# Minibinder design review: Aeromicrobium molybdopterin synthase sulfur carrier subunit

Target sequence: MTRIRLFAAARHSVGRAEFGLEELDLNDPTTVGAIIEALSGYAPGARRVLEGCSVLVDGERRSSGGRVEGAQTVDLLPPFAGG

Starting binder: MSRRELLRALKKIARELANARKGSIRRYYRKLKRELKKFKRGNPKFKKGIKDFIEVLEDVIKLVLNSDNKKEANRLLTILFKFAYQLFSSD

The predicted pose of the binder on its target:
């Protein structure tokens, strides 16, 4: 079961630190971009923060089109200054 | 403190955290935070980056302290220190 974890500014922007992937009710194939889009609807202003995040699928950075099937974790890390 | 000294300290502390028992993790976190504060005083251009890094670090440390899965905890710490290295190696 895939866990989606949000850190720091990402957590603050959505108001919640963790989701199960099934809670987002996404179609297959599920991508990083689809997760970002679904989470962006949880609070005003979340989209701007989430679009700036690095997304790690089982510890590997993936772009918006990256797939998440079979992953155990999806971590959203906000950018640092300079980054 | 110089940038090179900070990067050396980060690498050492990351290694210590990867091998630490839960009782020592907070001690190493406080040590890291103190070193970051010293670096910030001498390098104000990194003020926001250091603040942001500390916030992410706190979230990751909480997950590490509550995790029964050492492999996952070490993976998160490794990723965090990779980001820290990139931050302090850039202008």
């Amino acid at each position: 079961m895939t866990r989606i974890r949000l850190f720091a500014a990402a957590r603050h922007s959505v108001g919640r630190a963790e989701f199960g992937l099934e809670e987002l009710d996404l179609n297959d194939p599920t991508t990083v971009g689809a997760i970002i889009e679904a989470l962006s609807g949880y609070a005003p202003g979340a989209r701007r923060v989430l679009e700036g995040c690095s997304v790690l699928v089982d510890g590997e950075r993936r772009s918006s089109g990256g797939r998440v099937e079979g992953a155990q974790t999806v971590d959203l890390l906000p950018p640092f200054a300079g980054g | 403190m110089s940038r090179r000294e900070l990067l050396r300290a980060l690498k050492k502390i990351a290694r210590e955290l990867a091998n630490a028992r839960k009782g020592s993790i907070r001690r190493y976190y406080r040590k890291l935070k103190r070193e970051l504060k010293k670096f910030k005083r001498g390098n104000p251009k990194f003020k926001k980056g250091i603040k942001d890094f500390i916030e992410v670090l706190e979230d990751v440390i909480k997950l590490v302290l509550n995790s029964d899965n050492k492999k996952e905890a070490n993976r998160l710490l490794t990723i965090l220190f990779k980001f820290a290295y990139q931050l302090f190696s850039s202008d």

Every structure and effect on binding described here comes from computation, not from experiment.

## Round 1: K48->I and E55->Y

Together, K48->I and E55->Y likely disfavor complex formation. On helix 3 of the starting binder, K48 rests against target A81, while E55 contacts target A8 and hydrogen-bonds to H12. Both mutations remove a charge, but the variant cannot be placed reliably on the target, and neither can be singled out.

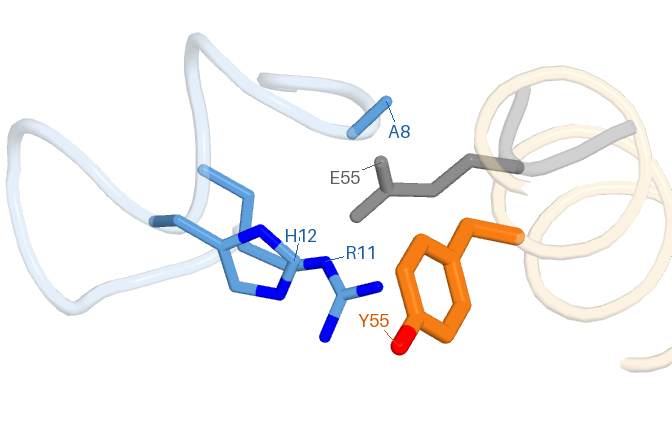
E55->Y beside target A8, R11 and H12, with the old side chain gray, the new one orange and target residues blue. In every panel, a dashed line is a polar contact in that particular model; the description keeps to bonds found in a majority of the models.

## Round 2: D59->W, E72->Q and F83->L

The binder bearing D59->W, E72->Q and F83->L is predicted to engage the target less tightly than the starting design. Binder D59, on helix 3, forms a salt bridge with target R11 and a hydrogen bond to the A8 backbone. On helix 4, E72 pairs with target R3 and R5, and F83 meets target S54, L77 and F80. Losing two acids that face arginines is plausibly costly, as is losing the ring, but no dependable model shows this.

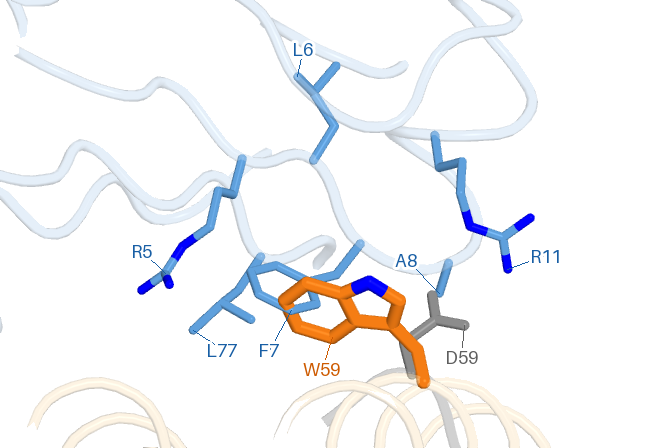
D59->W, overlaid on the earlier design's pose, near target F7, A8 and R11.

## Round 3: G49->R

G49->R is expected to strengthen the complex. The glycine on binder helix 3 only grazes target A81, whereas arginine reaches target F80, whose ring suits its long stem and flat, charged tip. Binder Q86 also gains target F80 and binder I79 gains target L77, although binder V56 loses target P78 and F80. This becomes the best design so far.

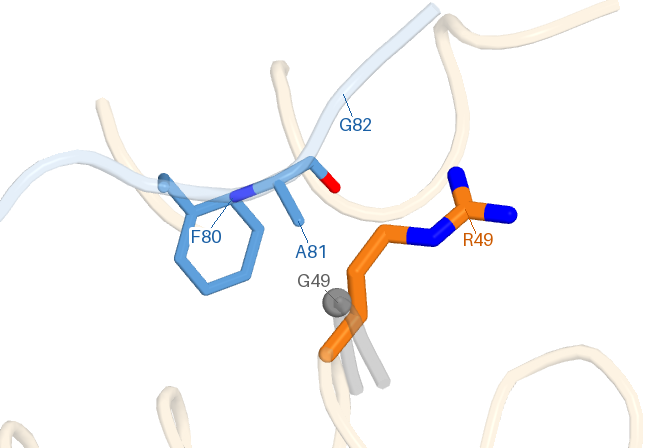
G49->R beside target F80, A81 and G82.

## Round 4: R49->W and L63->D

When R49->W and L63->D enter the best design so far, predicted binding declines sharply. Binder R49 had lain against target F80, and L63, on helix 3, against target R5 and F7. A charge beside the F7 ring may be unwelcome, and tryptophan may fit poorly, but the variant's placement is too uncertain to tell.

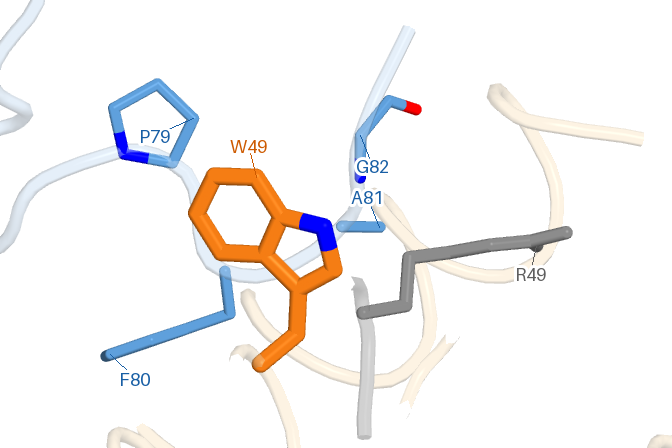
R49->W beside target P79, F80, A81 and G82.

## Round 5: L63->F

With L63->F, the binder is likely much looser than the best design so far. Phenylalanine keeps the site facing target R5 and F7 hydrophobic, yet no reliable arrangement of the complex emerges. Leucine's size and shape may matter as much as its hydrophobicity.

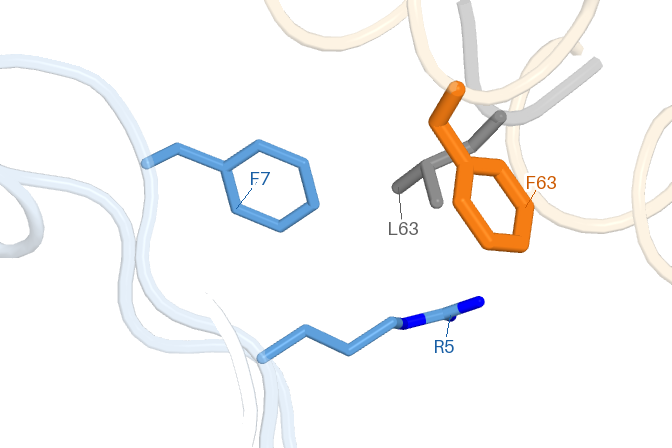
L63->F beside target R5 and F7.

## Round 6: L63->G

L63->G likely disfavors complex formation. Glycine gives up leucine's contacts with target R5 and F7, and may also loosen the helix. Binder V56 and F83 both pick up target P78, apparently without making up the difference.

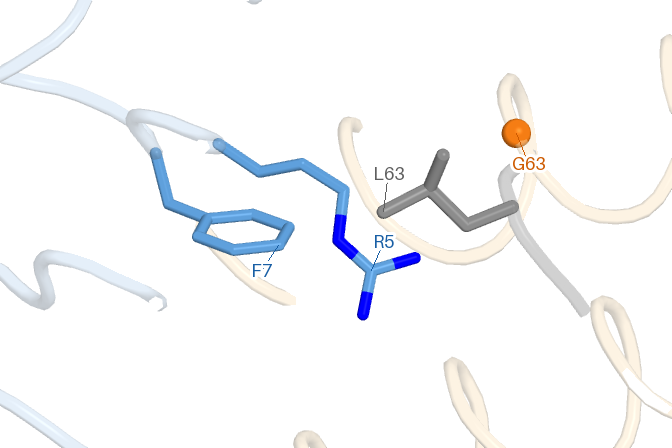
L63->G beside target R5 and F7.

## Round 7: R49->I

The binder bearing R49->I is predicted to engage the target less tightly than the best design so far. Isoleucine meets target A81 and G82 instead of F80, and the contacts of binder Q86 with target F80 and binder I79 with target L77 disappear. A shorter, branched side chain seems a poor substitute for arginine's reach.

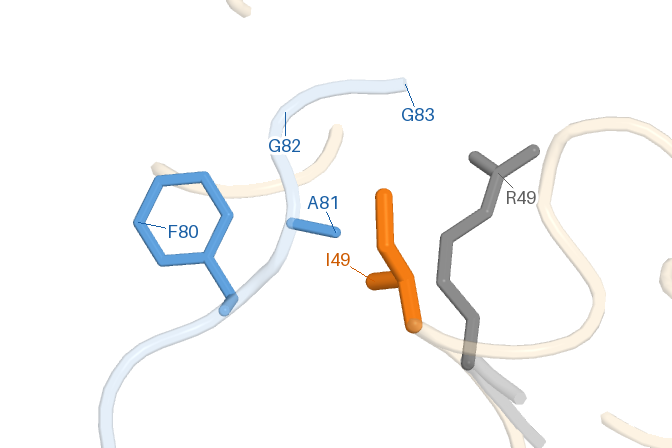
R49->I beside target F80, A81, G82 and G83.

## Round 8: I79->V and Q86->I

I79->V and Q86->I are expected to strengthen the complex greatly. Both sit on binder helix 4. The smaller V79 keeps target L56 and trades L77 for D75, while I86 keeps target F80 and adds R61. Binder V56 gains target F7 and P78, and binder F83 exchanges target F80 for P78. The helices may seat better, with a more hydrophobic partner for F80, though neither mutation is tested alone. Both are carried forward.

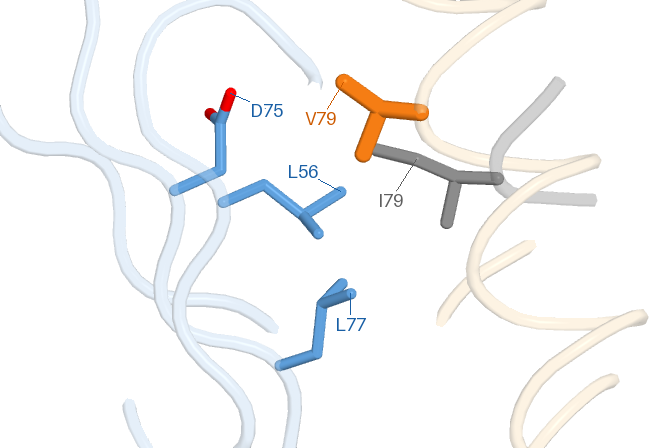
I79->V beside target L56, D75 and L77.

## Round 9: R49->K and F83->L

When R49->K and F83->L are introduced, modelled binding declines steeply. Binder R49 had contacted target F80 and G82 and hydrogen-bonded to the A81 backbone. Lysine merely brushes this tail, suggesting that charge alone does not hold it. Binder L83 reaches target F80 but lacks phenylalanine's contacts with L77 and P78. Either loss could contribute.

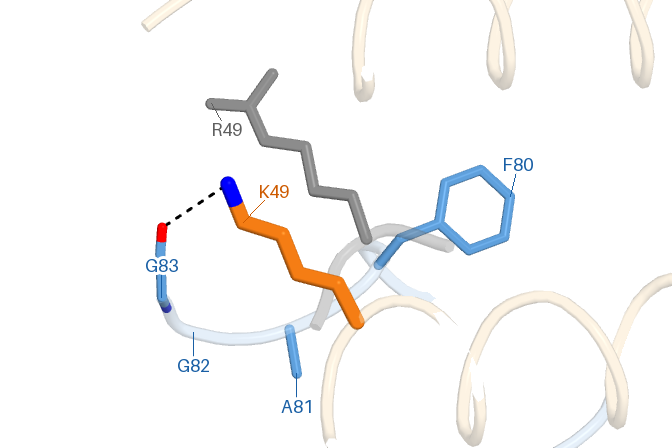
R49->K beside target F80, A81, G82 and G83.

## Round 10: L87->Y

L87->Y likely leaves the binder far looser than the best design so far. Leucine, late in binder helix 4, contacts target F80. Tyrosine touches both F80 and A81 and hydrogen-bonds to their backbone, but the binder shifts: its V56, L76 and V79 lose target F7, R5 and D75, respectively. The local gains appear to cost packing across the target's sheet.

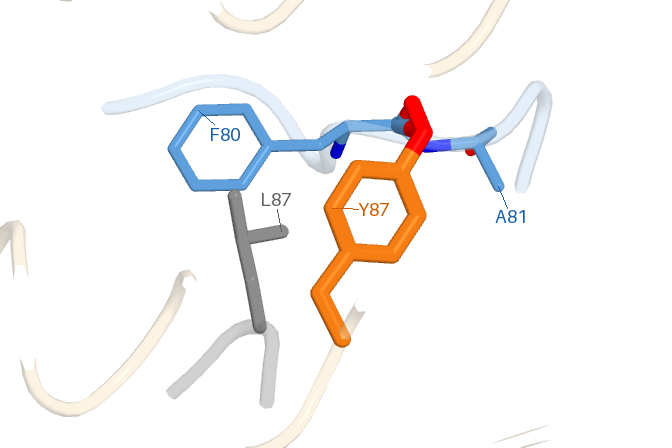
L87->Y beside target F80 and A81.

## Round 11: V60->W and R75->N

V60->W with R75->N likely disfavors complex formation strongly. On binder helix 3, V60 sits against target F7, which tryptophan only skims, perhaps because it is too bulky to settle there. On helix 4, R75 has just a glancing contact with target Q72, and asparagine has no lasting one. Binder R49, V79 and F83 also lose contacts, suggesting a wider disturbance.

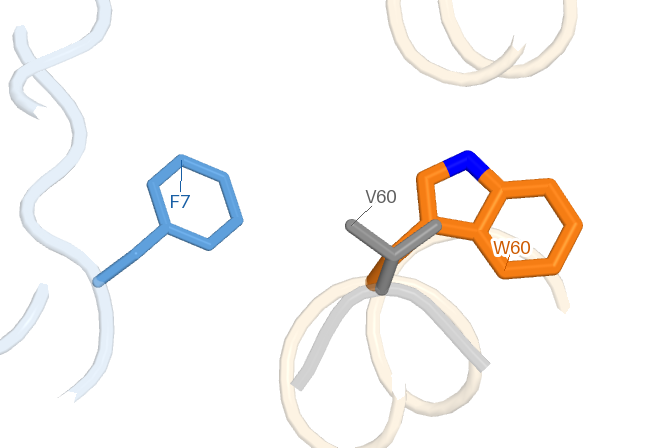
V60->W beside target F7.

## Round 12: D59->N and F83->K

The binder bearing D59->N and F83->K is predicted to engage the target far less tightly than the best design so far. Asparagine cannot reproduce the salt bridge to target R11, and lysine puts a charge where the ring met nonpolar target L77 and P78. Both explanations rest on chemistry, since the variant has no trustworthy bound model.

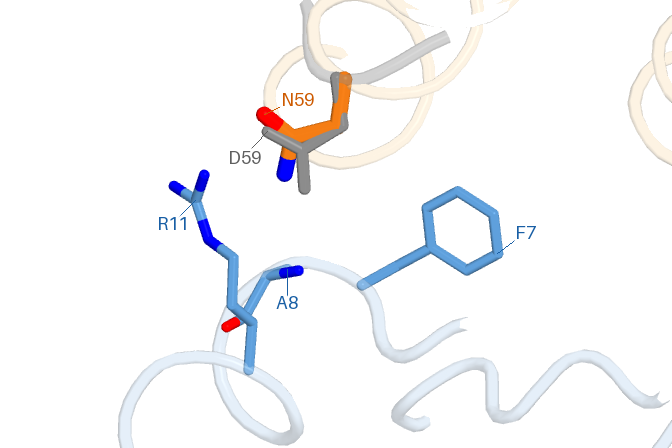
D59->N beside target F7, A8 and R11.

## Round 13: D59->G and L63->M

D59->G and L63->M are expected to weaken the complex substantially. Glycine forfeits the bonds to target R11 and A8 and hardly reaches F7. Methionine keeps target F7 and adds R5 and E18. The missing aspartate plausibly outweighs those additions, although methionine could carry its own cost.

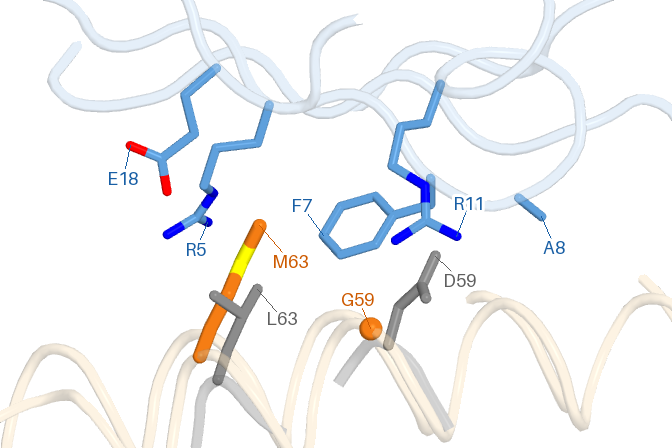
L63->M and D59->G near target R5, F7, A8, R11 and E18.

## Round 14: G23->S, T78->H and L87->M

When G23->S, T78->H and L87->M are introduced, predicted binding improves. On binder helix 4, H78 reaches target G59 where threonine had no stable contact, and flexible M87 retains target F80. Position 23, on binder helix 2, stays off the interface. Binder E55 regains target A8 and H12, and binder V79 adds target L77, while binder K82 loses a hydrogen bond to the target G59 backbone. The credit cannot be divided, and all three mutations are carried forward.

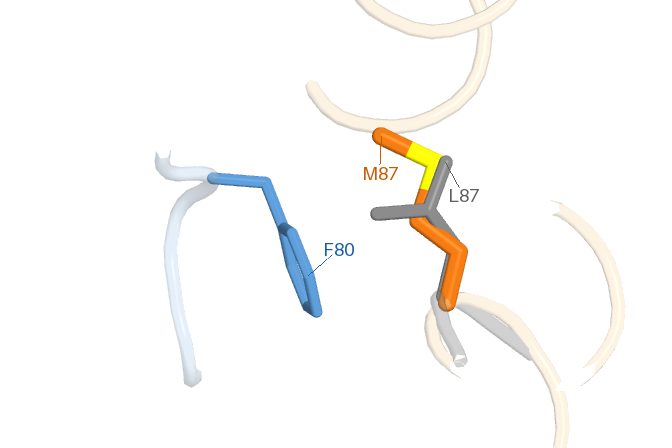
L87->M beside target F80.

## Round 15: L17->M and L63->F

With L17->M and L63->F, the binder is likely much looser than the best design so far. Position 17, on binder helix 1, makes no sustained target contact either way. Binder F63 keeps target F7 and adds R5 and A17. These contacts do not explain the decline, which echoes round 5.

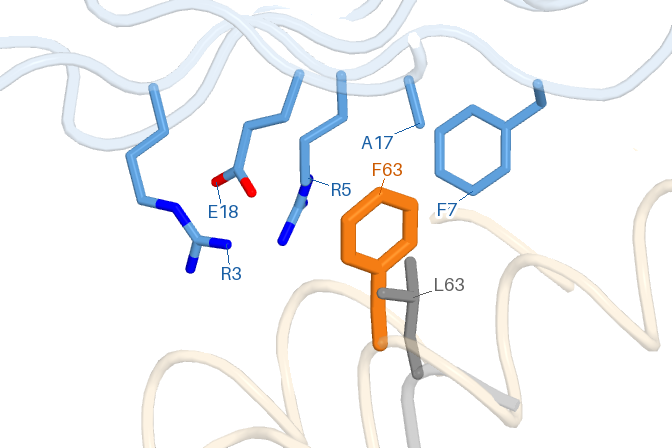
L63->F near target R5, F7 and A17.

## Round 16: R26->K, Y29->K and L63->F

The combination of R26->K, Y29->K and L63->F likely disfavors complex formation. Binder positions 26 and 29, on helix 2, remain outside the interface. Binder F63 touches target R5 as well as F7, and binder E55 gains a salt bridge to target R11. The added contacts leave the drop unexplained.

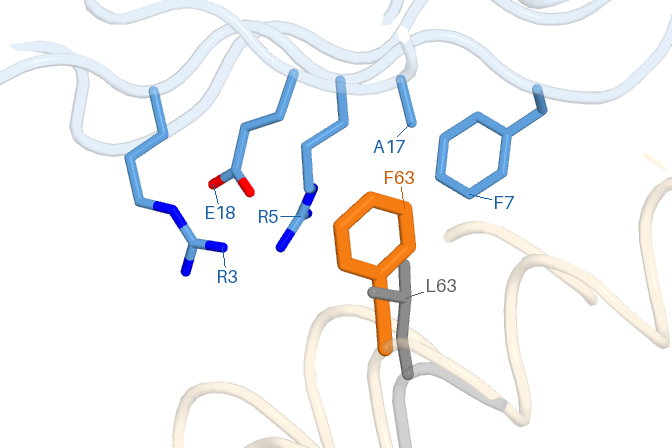
L63->F near target R3, R5, F7, A17 and E18.

## Round 17: K12->R and L63->F

K12->R and L63->F are expected to weaken the complex greatly. Neither residue at binder position 12, on helix 1, holds a target contact. Binder F63 meets target R5 instead of F7, which binder L76 now touches, and binder I86 loses target R61. The ring finds different partners in different variants, possibly a sign of poor fit.

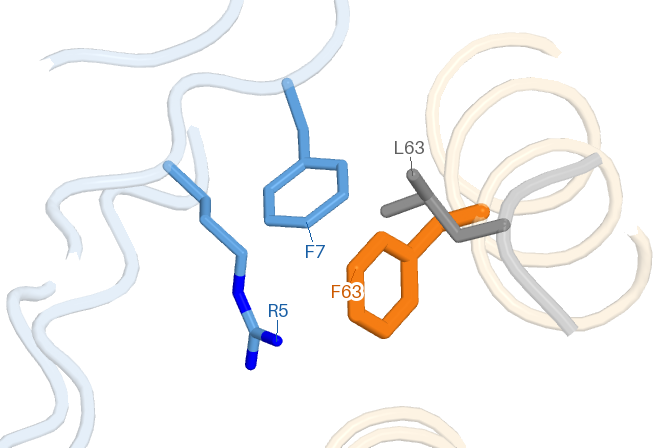
L63->F beside target R5 and F7.

## Round 18: F83->A

When F83->A enters the best design so far, computed binding declines. Alanine retains target L77 and F80 but loses P78. Binder D52 and F53 gain target F80, while binder V56 loses target F7 and binder V79 loses target L77. The large ring probably fills space that keeps neighboring contacts aligned.

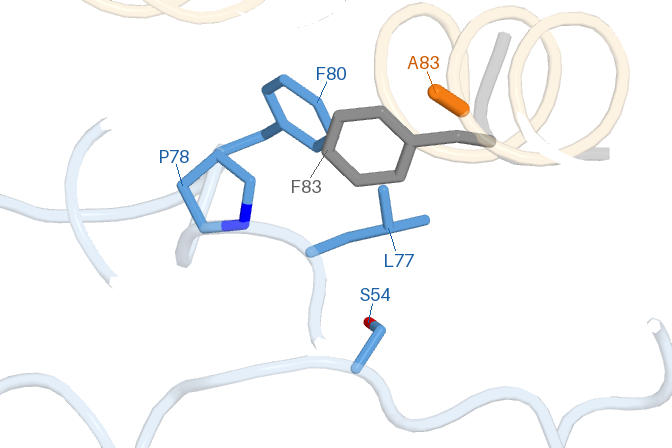
F83->A beside target S54, L77, P78 and F80.

## Round 19: R4->K, I13->M and M87->A

R4->K, I13->M and M87->A likely make the binder looser than the best design so far. The two helix 1 positions have no lasting target contact. Binder A87 keeps target F80 and adds A81, but the binder moves, losing the same contacts with target F7, R5 and D75 as in round 10. Side-chain size at position 87 may help set the pose, though this round does not isolate it.

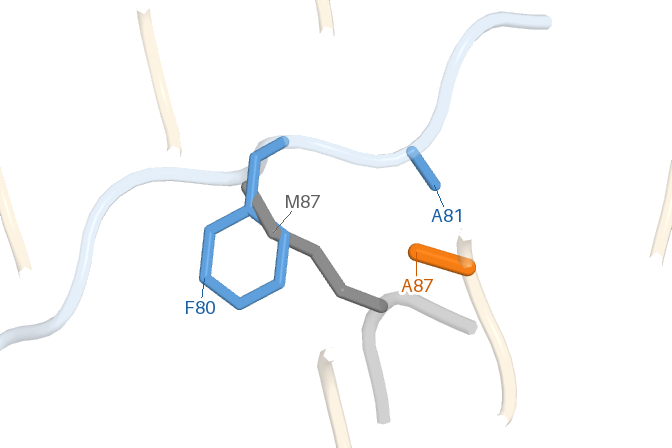
M87->A beside target F80 and A81.

## The best design and what the target wants

The best design overall comes from round 14 and carries G23->S, G49->R, T78->H, I79->V, Q86->I and L87->M. It is predicted to bind far better than the start, with a confidently modelled interface.

Final binder: MSRRELLRALKKIARELANARKSSIRRYYRKLKRELKKFKRGNPKFKKRIKDFIEVLEDVIKLVLNSDNKKEANRLLHVLFKFAYIMFSSD

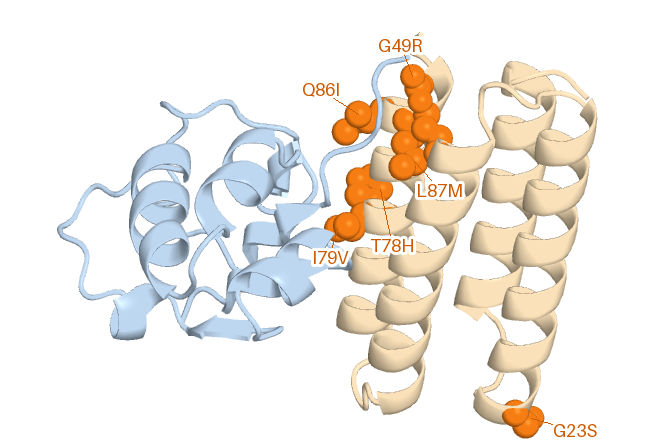
The final complex, with the target pale blue, the binder pale orange and side chains that differ from the start as orange spheres.

The predictions favor a hydrophobic face on binder helices 3 and 4, edged with charged residues. Compact aliphatic V56, V60 and L63 cover target F7. Binder V79 and aromatic F83 fit around target L56, L77 and P78, while medium-sized nonpolar I86 and M87 meet target F80. Arginine is the favored residue tried at binder position 49, reaching both target F80 and the A81 backbone.

The favored design also keeps its acids: binder D59 faces target R11, E72 faces target R3 and R5, and E55 faces target H12. These were changed only alongside other mutations, so their individual importance is inferred.

The predictions argue against phenylalanine or glycine at binder position 63, isoleucine at 49, alanine at 83 and tyrosine at 87, and less directly against bulk at 60 or charge within the hydrophobic face. They favor side chains that hold the target's sheet and tail together in one pose over those that merely add local contacts.